Fitting a nanobody to a helix-turn-helix protein

The surface this nanobody covers, on a helix-turn-helix protein from Pseudomonadota, is mostly helical, with acidic and basic side chains set among a few nonpolar ones. Every structure here, and every verdict on whether a mutation helps binding, is computed rather than measured.

Target sequence: MIRFKLRELMQEKAFREGRRIPYDEVSQATEISRTTLSKMVNQRGYNTTTDNLSRLCKFFGCSLGELAEYVEME

Starting binder: ELQLVESGGGLVQAGGSLTVSCAASGFTVSDYEMHWSRQAPGKERELVATIYDTGYQIYADTVKGRFTISRDNAKNTLYLQMNSLKPEDTAMYYCARDIGRGRPPYYWGQGTQVTVSG

Predicted structure:
Amino acid sequence: MIRFKLRELMQEKAFREGRRIPYDEVSQATEISRTTLSKMVNQRGYNTTTDNLSRLCKFFGCSLGELAEYVEME
Amino acid sequence: ELQLVESGGGLVQAGGSLTVSCAASGFTVSDYEMHWSRQAPGKERELVATIYDTGYQIYADTVKGRFTISRDNAKNTLYLQMNSLKPEDTAMYYCARDIGRGRPPYYWGQGTQVTVSG
């Protein structure tokens, strides 16, 4: 399944900027719903669009591999 | 070559208003997350305002309701409108482009000094 490293990227941005980065801010900046962002963090195997992945990569200034990883299921 | 040039700083009385500008070259301002930061003598830099490429704006609590970040795409210029200025707003003001990738350095200009008397 695909795991999204959204929480980790948000923590890095918060550290870099010296402030908290709330999900509402990410949602408004990317035009991705808070519900979708929450599911990407919390729901295993959540299915999202490549458009959402593109928006998040632009927002964080990261590669797709920095945003997502394949996790082998048992 | 990427360049950011701040201007419009000056001396203003408490309660007054001032707009500072940041002219960008080498990239399109509306394509990037842009910031205004400030640094008073002996203090750490403080993020003041952010505008995302989508137009969404974020402000530090210390300036919320008094400052407005904006951009003019035709002039490729970022602005900070500062109203109800206080002596504690005295600082060197810098614009920056956020390059992401977890990197600490932003592209900074030379800054523009804002001094609020009172």

At the start, the binder's CDR2 loop lies against target Glu25, Gln28 and Ala29. Binder Glu33 and Asp53 form salt bridges with target Lys13 and Lys58, respectively. Each step mutates the current lead, the best binder so far, and is compared with it. Mutations carry forward only when they improve on it. Residues are numbered sequentially along each chain, not by an antibody scheme.

Q: Binder Tyr52 hydrogen-bonds to target Glu25 and rests against Ala29 and Phe59, while binder Pro104 has no lasting contact. In the model, does Y52D with P104D tighten or loosen the complex?

A: It loosens it greatly, leaving no reliable pose. Aspartate near target Glu25 may be repelled, though either mutation could be responsible.

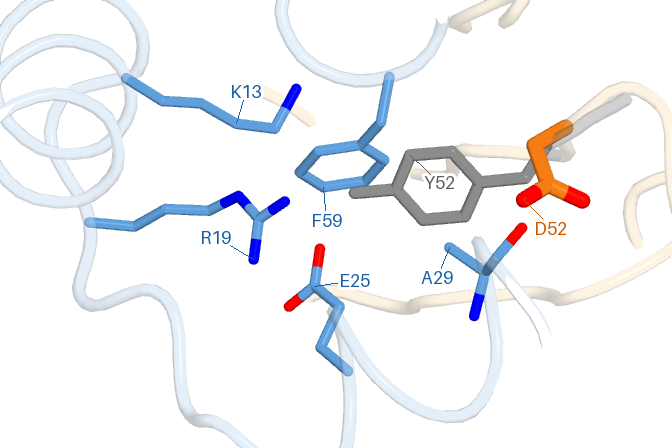
Y52D laid onto the lead's pose, with the old side chain gray, the new one orange, and target residues including Glu25, Ala29 and Phe59 blue. Each close-up shows one of several predicted models, with close polar atoms joined by dashes; the text counts only contacts that most of the models share.

Q: Binder Tyr56 lies against target Glu25 and Gln28, while Gly102 in CDR3 has no regular partner. In brief, what is the predicted consequence of Y56Q with G102D?

A: A steep decline, with no dependable placement. Losing the ring or constraining a flexible loop could each explain it.

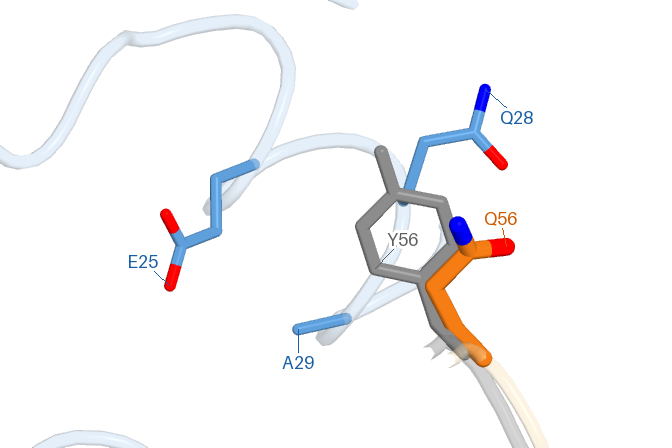
Y56Q overlaid on the lead's pose beside target Glu25, Gln28 and Ala29.

Q: Both of those binder tyrosines touch target Glu25. With Y52D and Y56L, does the binder become less sticky?

A: Yes, far less in the prediction, which cannot place it reliably. Removing both rings probably strips away much of CDR2's packing.

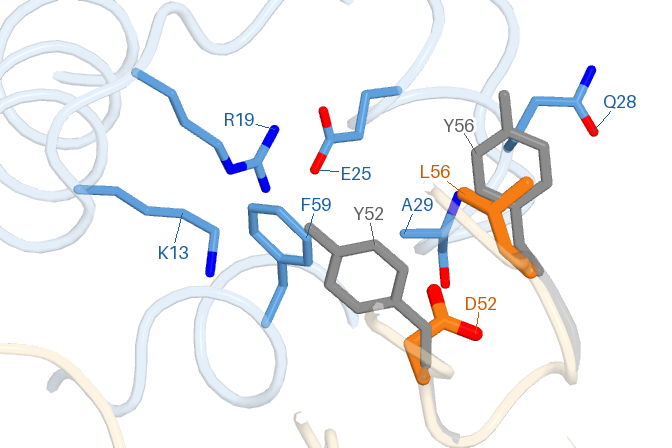
Y52D and Y56L on the lead's pose near target Glu25, Gln28 and Phe59.

Q: Binder Ile58, in CDR2, also leans on target Glu25. What happens to affinity with I58V?

A: Predicted affinity rises, and this variant becomes the current lead. The smaller valine touches the same glutamate, so the contacts do not explain the gain.

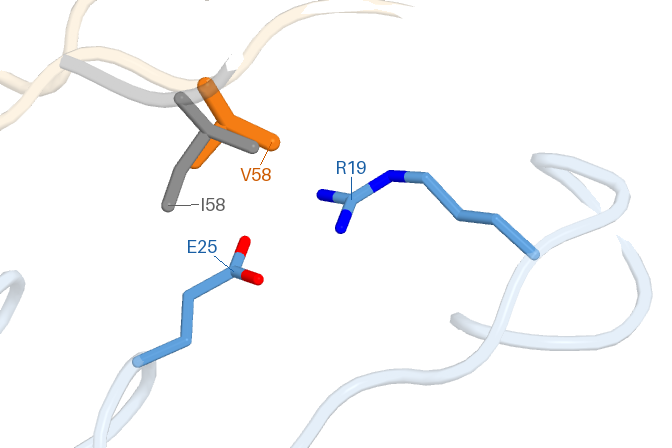
I58V beside target Arg19 and Glu25.

Q: Binder Tyr56 still covers target Glu25 and Gln28. Does Y56D weaken or strengthen the grip?

A: It weakens the modelled grip severely, and no trustworthy pose remains. A short acid probably loses the ring's packing while repelling the glutamate.

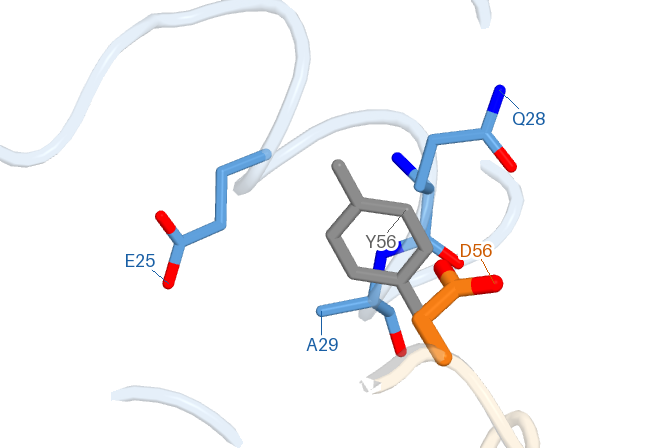
Y56D on the lead's pose near target Glu25, Gln28 and Ala29.

Q: Binder Thr54 hydrogen-bonds to the target backbone at Gln28 and Ala29 and touches Glu31. Binder Gly100 grazes target Arg16, Phe60 and Gly61. Suppose T54S and G100A are introduced: what happens to binding?

A: Little change is predicted, so the lead stays. Serine keeps only the Ala29 contacts, and alanine grazes what glycine did. Both swaps appear tolerable.

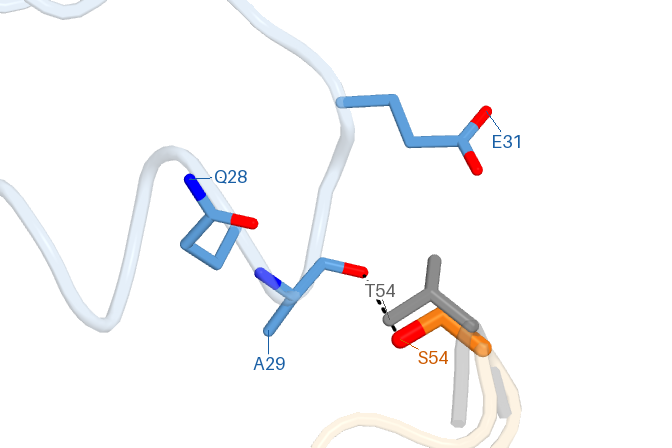
T54S beside target Gln28, Ala29 and Glu31.

Q: In this lead, binder Tyr52 hydrogen-bonds to target Arg19 as well as Glu25, and binder Gly100 skims the surface. Does Y52Q with G100M tighten or loosen the modelled complex?

A: It loosens it drastically, with no settled pose. Glutamine can hydrogen-bond but probably cannot replace the ring, and methionine might crowd CDR3.

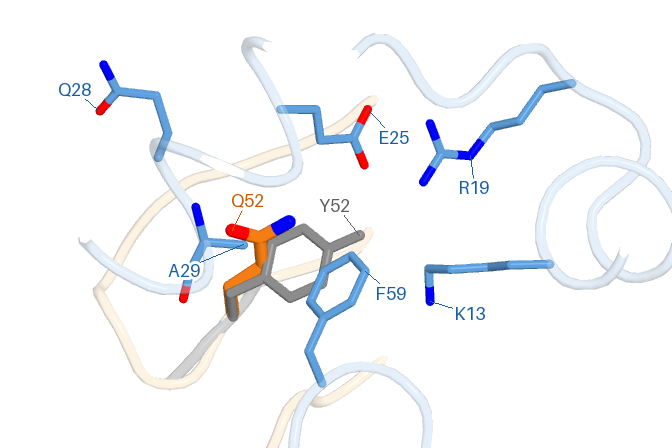
Y52Q on the lead's pose near target Arg19, Glu25 and Phe59.

Q: Binder Tyr52 also meets the target's nonpolar Ala29 and Phe59. What does Y52M alone do to predicted binding?

A: A large decline. The binder cannot be placed with confidence, suggesting that a hydrophobic chain is no substitute for tyrosine's ring and hydroxyl.

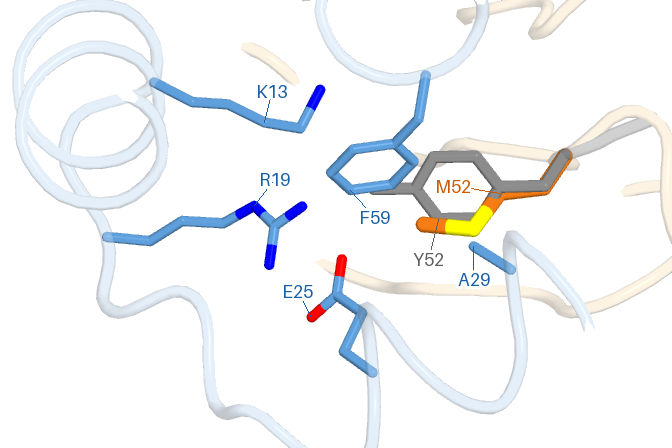
Y52M on the lead's pose near target Glu25, Ala29 and Phe59.

Q: Y56N replaces the binder ring lying on target Glu25 and Gln28. Does the binder become less sticky?

A: Yes, less sticky in the model. Asparagine only brushes target Gln28 and Ala29. Binder Asp98 gains a salt bridge to target Arg16, but binder Asp31 and Thr54 lose contacts with target Lys58 and Glu31, respectively. A small amide seems unable to fill the ring's place.

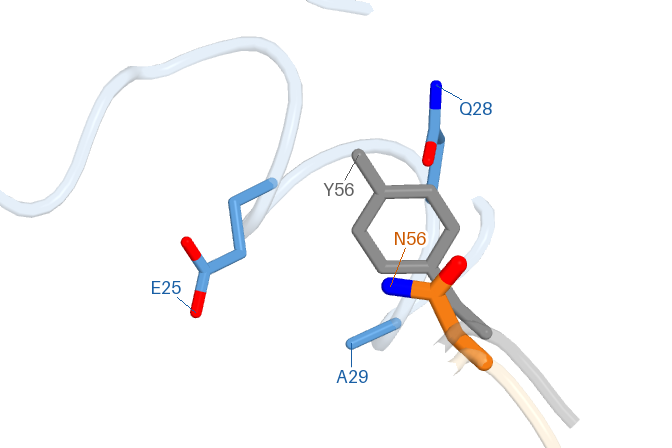
Y56N beside target Glu25, Gln28 and Ala29.

Q: Binder Arg103 lightly touches target Gly61 and Cys62, away from the Glu25 and Gln28 patch under binder Tyr56. Does Y56H with R103M weaken or strengthen the grip?

A: Neither; the predicted grip is essentially unchanged. Histidine rests on target Gln28 and hydrogen-bonds to it, methionine finds no stable partner, and binder Arg101 picks up target Cys62. Keeping a flat ring at position 56 may be what matters.

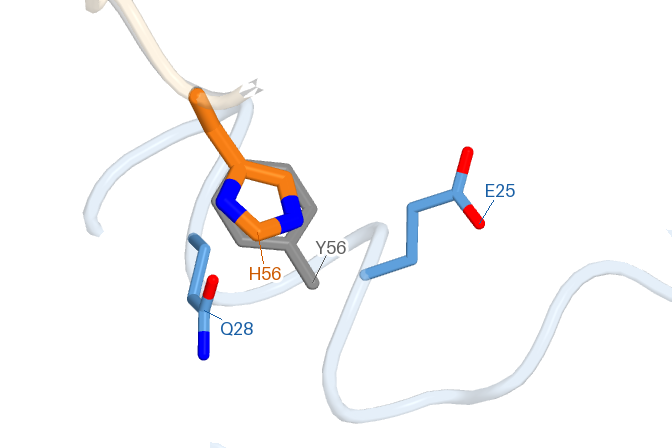
Y56H beside target Glu25 and Gln28.

Q: In CDR3, Ile99 makes no persistent target contact and Arg103 only glancing ones. What happens to affinity with I99D and R103T?

A: Computed affinity falls sharply, and the pose becomes uncertain. Direct contacts do not explain this; the loop's shape or its more negative charge may be responsible.

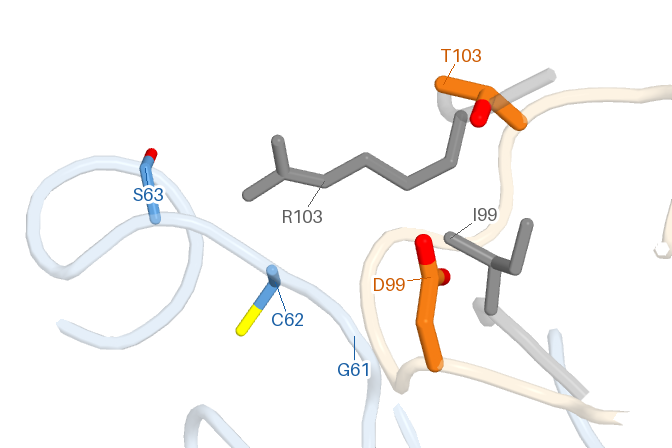
I99D and R103T on the lead's pose near target Gly61, Cys62 and Ser63.

Q: Binder Asp98 has no consistent partner. Binder Arg101 forms salt bridges with target Glu12 and Glu66, touches Leu9 and makes a backbone hydrogen bond with Phe60. Suppose D98F and R101K are introduced: what follows?

A: Binding is predicted to improve greatly, and both enter the current lead. Phenylalanine settles against target Phe60 and Gly61, while lysine holds no lasting contact. Binder Pro105 and Tyr106 now engage target Arg16, and binder Tyr52 hydrogen-bonds to target Lys13. New aromatic packing plausibly outweighs the lost salt bridges, though neither mutation is tested alone.

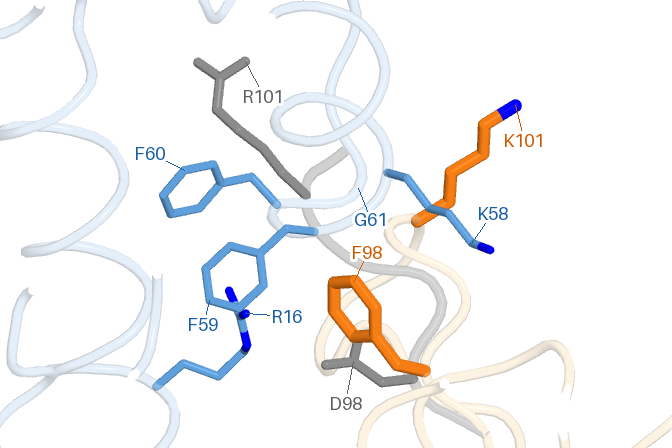
D98F and R101K, with the old binder laid onto the new pose, near target Arg16, Phe60 and Gly61.

Q: Binder Thr54 now hydrogen-bonds to the target's Gln28 backbone and touches Ala29 and Glu31, while binder Lys101 is unengaged. Does T54N with K101R tighten or loosen the modelled complex?

A: It tightens it, and both carry forward. Asparagine hydrogen-bonds to target Glu31 and the backbone of Gln28 and Ala29. Arginine regains the bridges to target Glu12 and Glu66, lies against Leu9 and Cys62, and pairs backbones with Gly61. Either set of contacts could supply the gain.

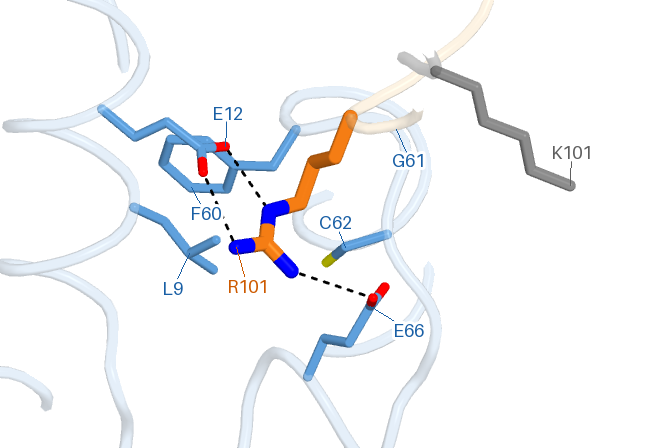
K101R, with the old binder laid onto the new pose, near target Leu9, Glu12 and Glu66.

Q: Binder Tyr106 rests on target Arg16 and hydrogen-bonds to it, and binder Tyr56 remains on target Glu25 and Gln28. Briefly, what is the predicted consequence of Y56K with Y106Q?

A: A major decline. Lysine hydrogen-bonds to target Gln28 but leaves Glu25. Glutamine disengages, and binder Phe98 and Pro105 also lose target Arg16. Unravelling this cluster probably contributes, though the mutations cannot be separated.

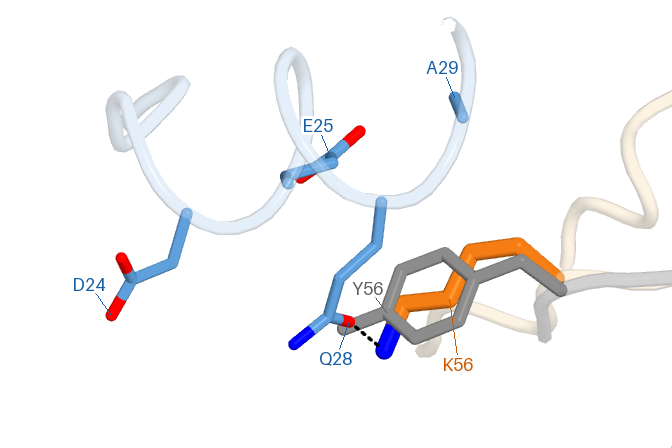
Y56K beside target Asp24, Glu25, Gln28 and Ala29.

Q: Y56F removes only the hydroxyl from the binder ring on target Glu25 and Gln28. Does the binder become less sticky?

A: No, it is predicted to be about equally sticky, and the lead stands. Phenylalanine keeps the same packing, suggesting that the hydroxyl is dispensable here.

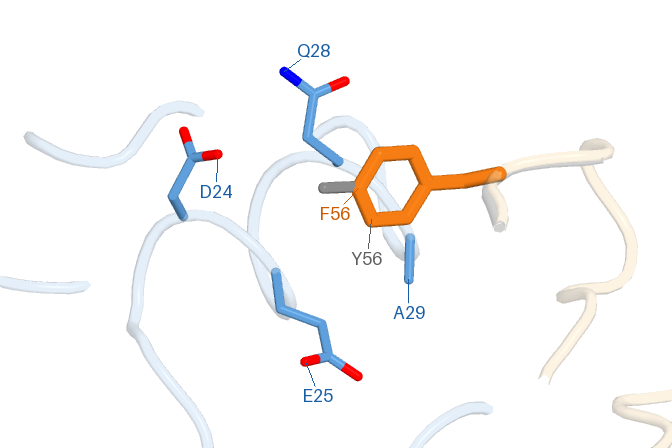
Y56F beside target Asp24, Glu25, Gln28 and Ala29.

Q: Binder Asn54 hydrogen-bonds around target Ala29, and binder Arg101 bridges target Glu12 and Glu66. What happens to affinity with N54Y and R101H?

A: Predicted affinity falls steeply. Tyrosine lies against target Ala29, Thr30 and Glu31 without those hydrogen bonds. Histidine, mostly uncharged, trades the salt bridges for hydrogen bonds. Either loss could account for the fall.

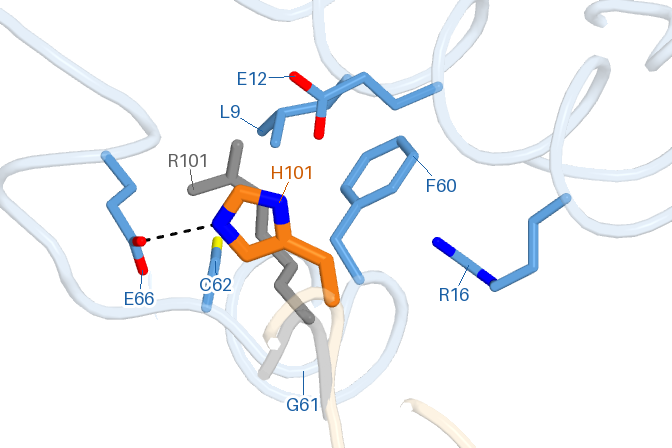
R101H near target Glu12, Gly61, Cys62 and Glu66.

Q: Binder Val58 touches target Glu25, and binder Tyr106 holds target Arg16. Does V58Y with Y106W weaken or strengthen the grip?

A: Neither; the computed grip is about the same. Tyrosine reaches target Arg19 as well as Glu25, and binder Leu47 also gains Arg19. Tryptophan covers target Arg16 without a hydrogen bond, so an aromatic face may suffice there.

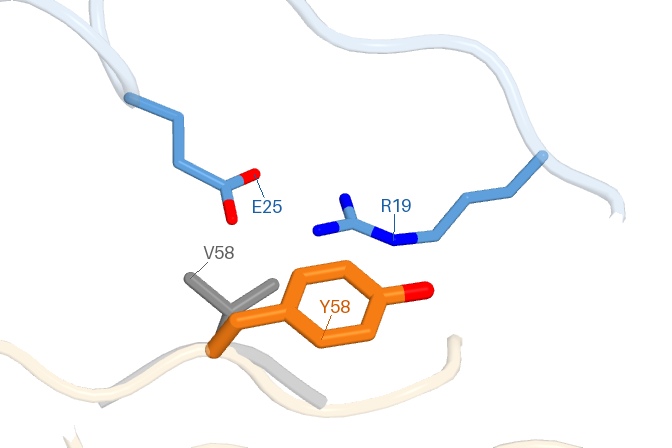
V58Y beside target Arg19 and Glu25.

Q: Binder Tyr52 now hydrogen-bonds to target Lys13 and Glu25 while touching Ala29 and Phe59. Suppose Y52M is introduced into this lead: what happens to binding?

A: It is expected to weaken greatly, with no reliable pose. The added CDR3 contacts apparently cannot make up for this tyrosine.

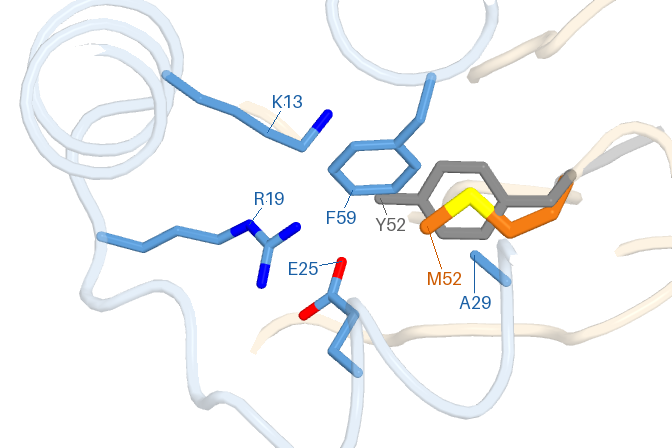
Y52M on the lead's pose near target Lys13, Glu25 and Phe59.

The best design of the series carries T54N, I58V and D98F, with binder position 101 back to arginine. It ranks far above the start, and its interface is predicted with confidence.

Its sequence: ELQLVESGGGLVQAGGSLTVSCAASGFTVSDYEMHWSRQAPGKERELVATIYDNGYQVYADTVKGRFTISRDNAKNTLYLQMNSLKPEDTAMYYCARFIGRGRPPYYWGQGTQVTVSG

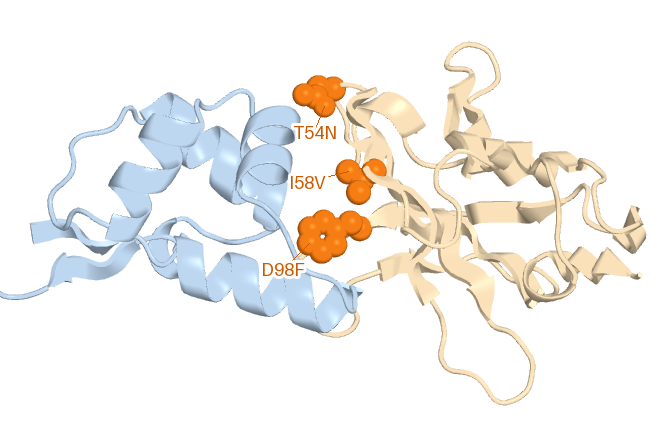
The whole final complex, with the target pale blue, the binder pale orange and side chains that differ from the start as orange spheres.

In the binder's CDR2, the predictions favor tyrosine at 52, combining hydrogen bonds with packing against target Ala29 and Phe59, and an aromatic ring at 56 over target Glu25 and Gln28. Position 54 appears to suit a small polar side chain that reaches the target backbone, and valine beats isoleucine at 58. The salt bridges from binder Glu33 and Asp53 persist but are untested.

In CDR3, the predictions favor a combination of Phe98 against target Phe60 and Gly61, binder Arg101 between target Glu12 and Glu66, and an aromatic residue at 106 on target Arg16. They disfavor replacing binder Tyr52, giving up the ring at 56, or placing an acid beside target Glu25. Variants that add aspartate to CDR3 or put a bulky ring at 54 also fare poorly in the model, though each carries a second mutation.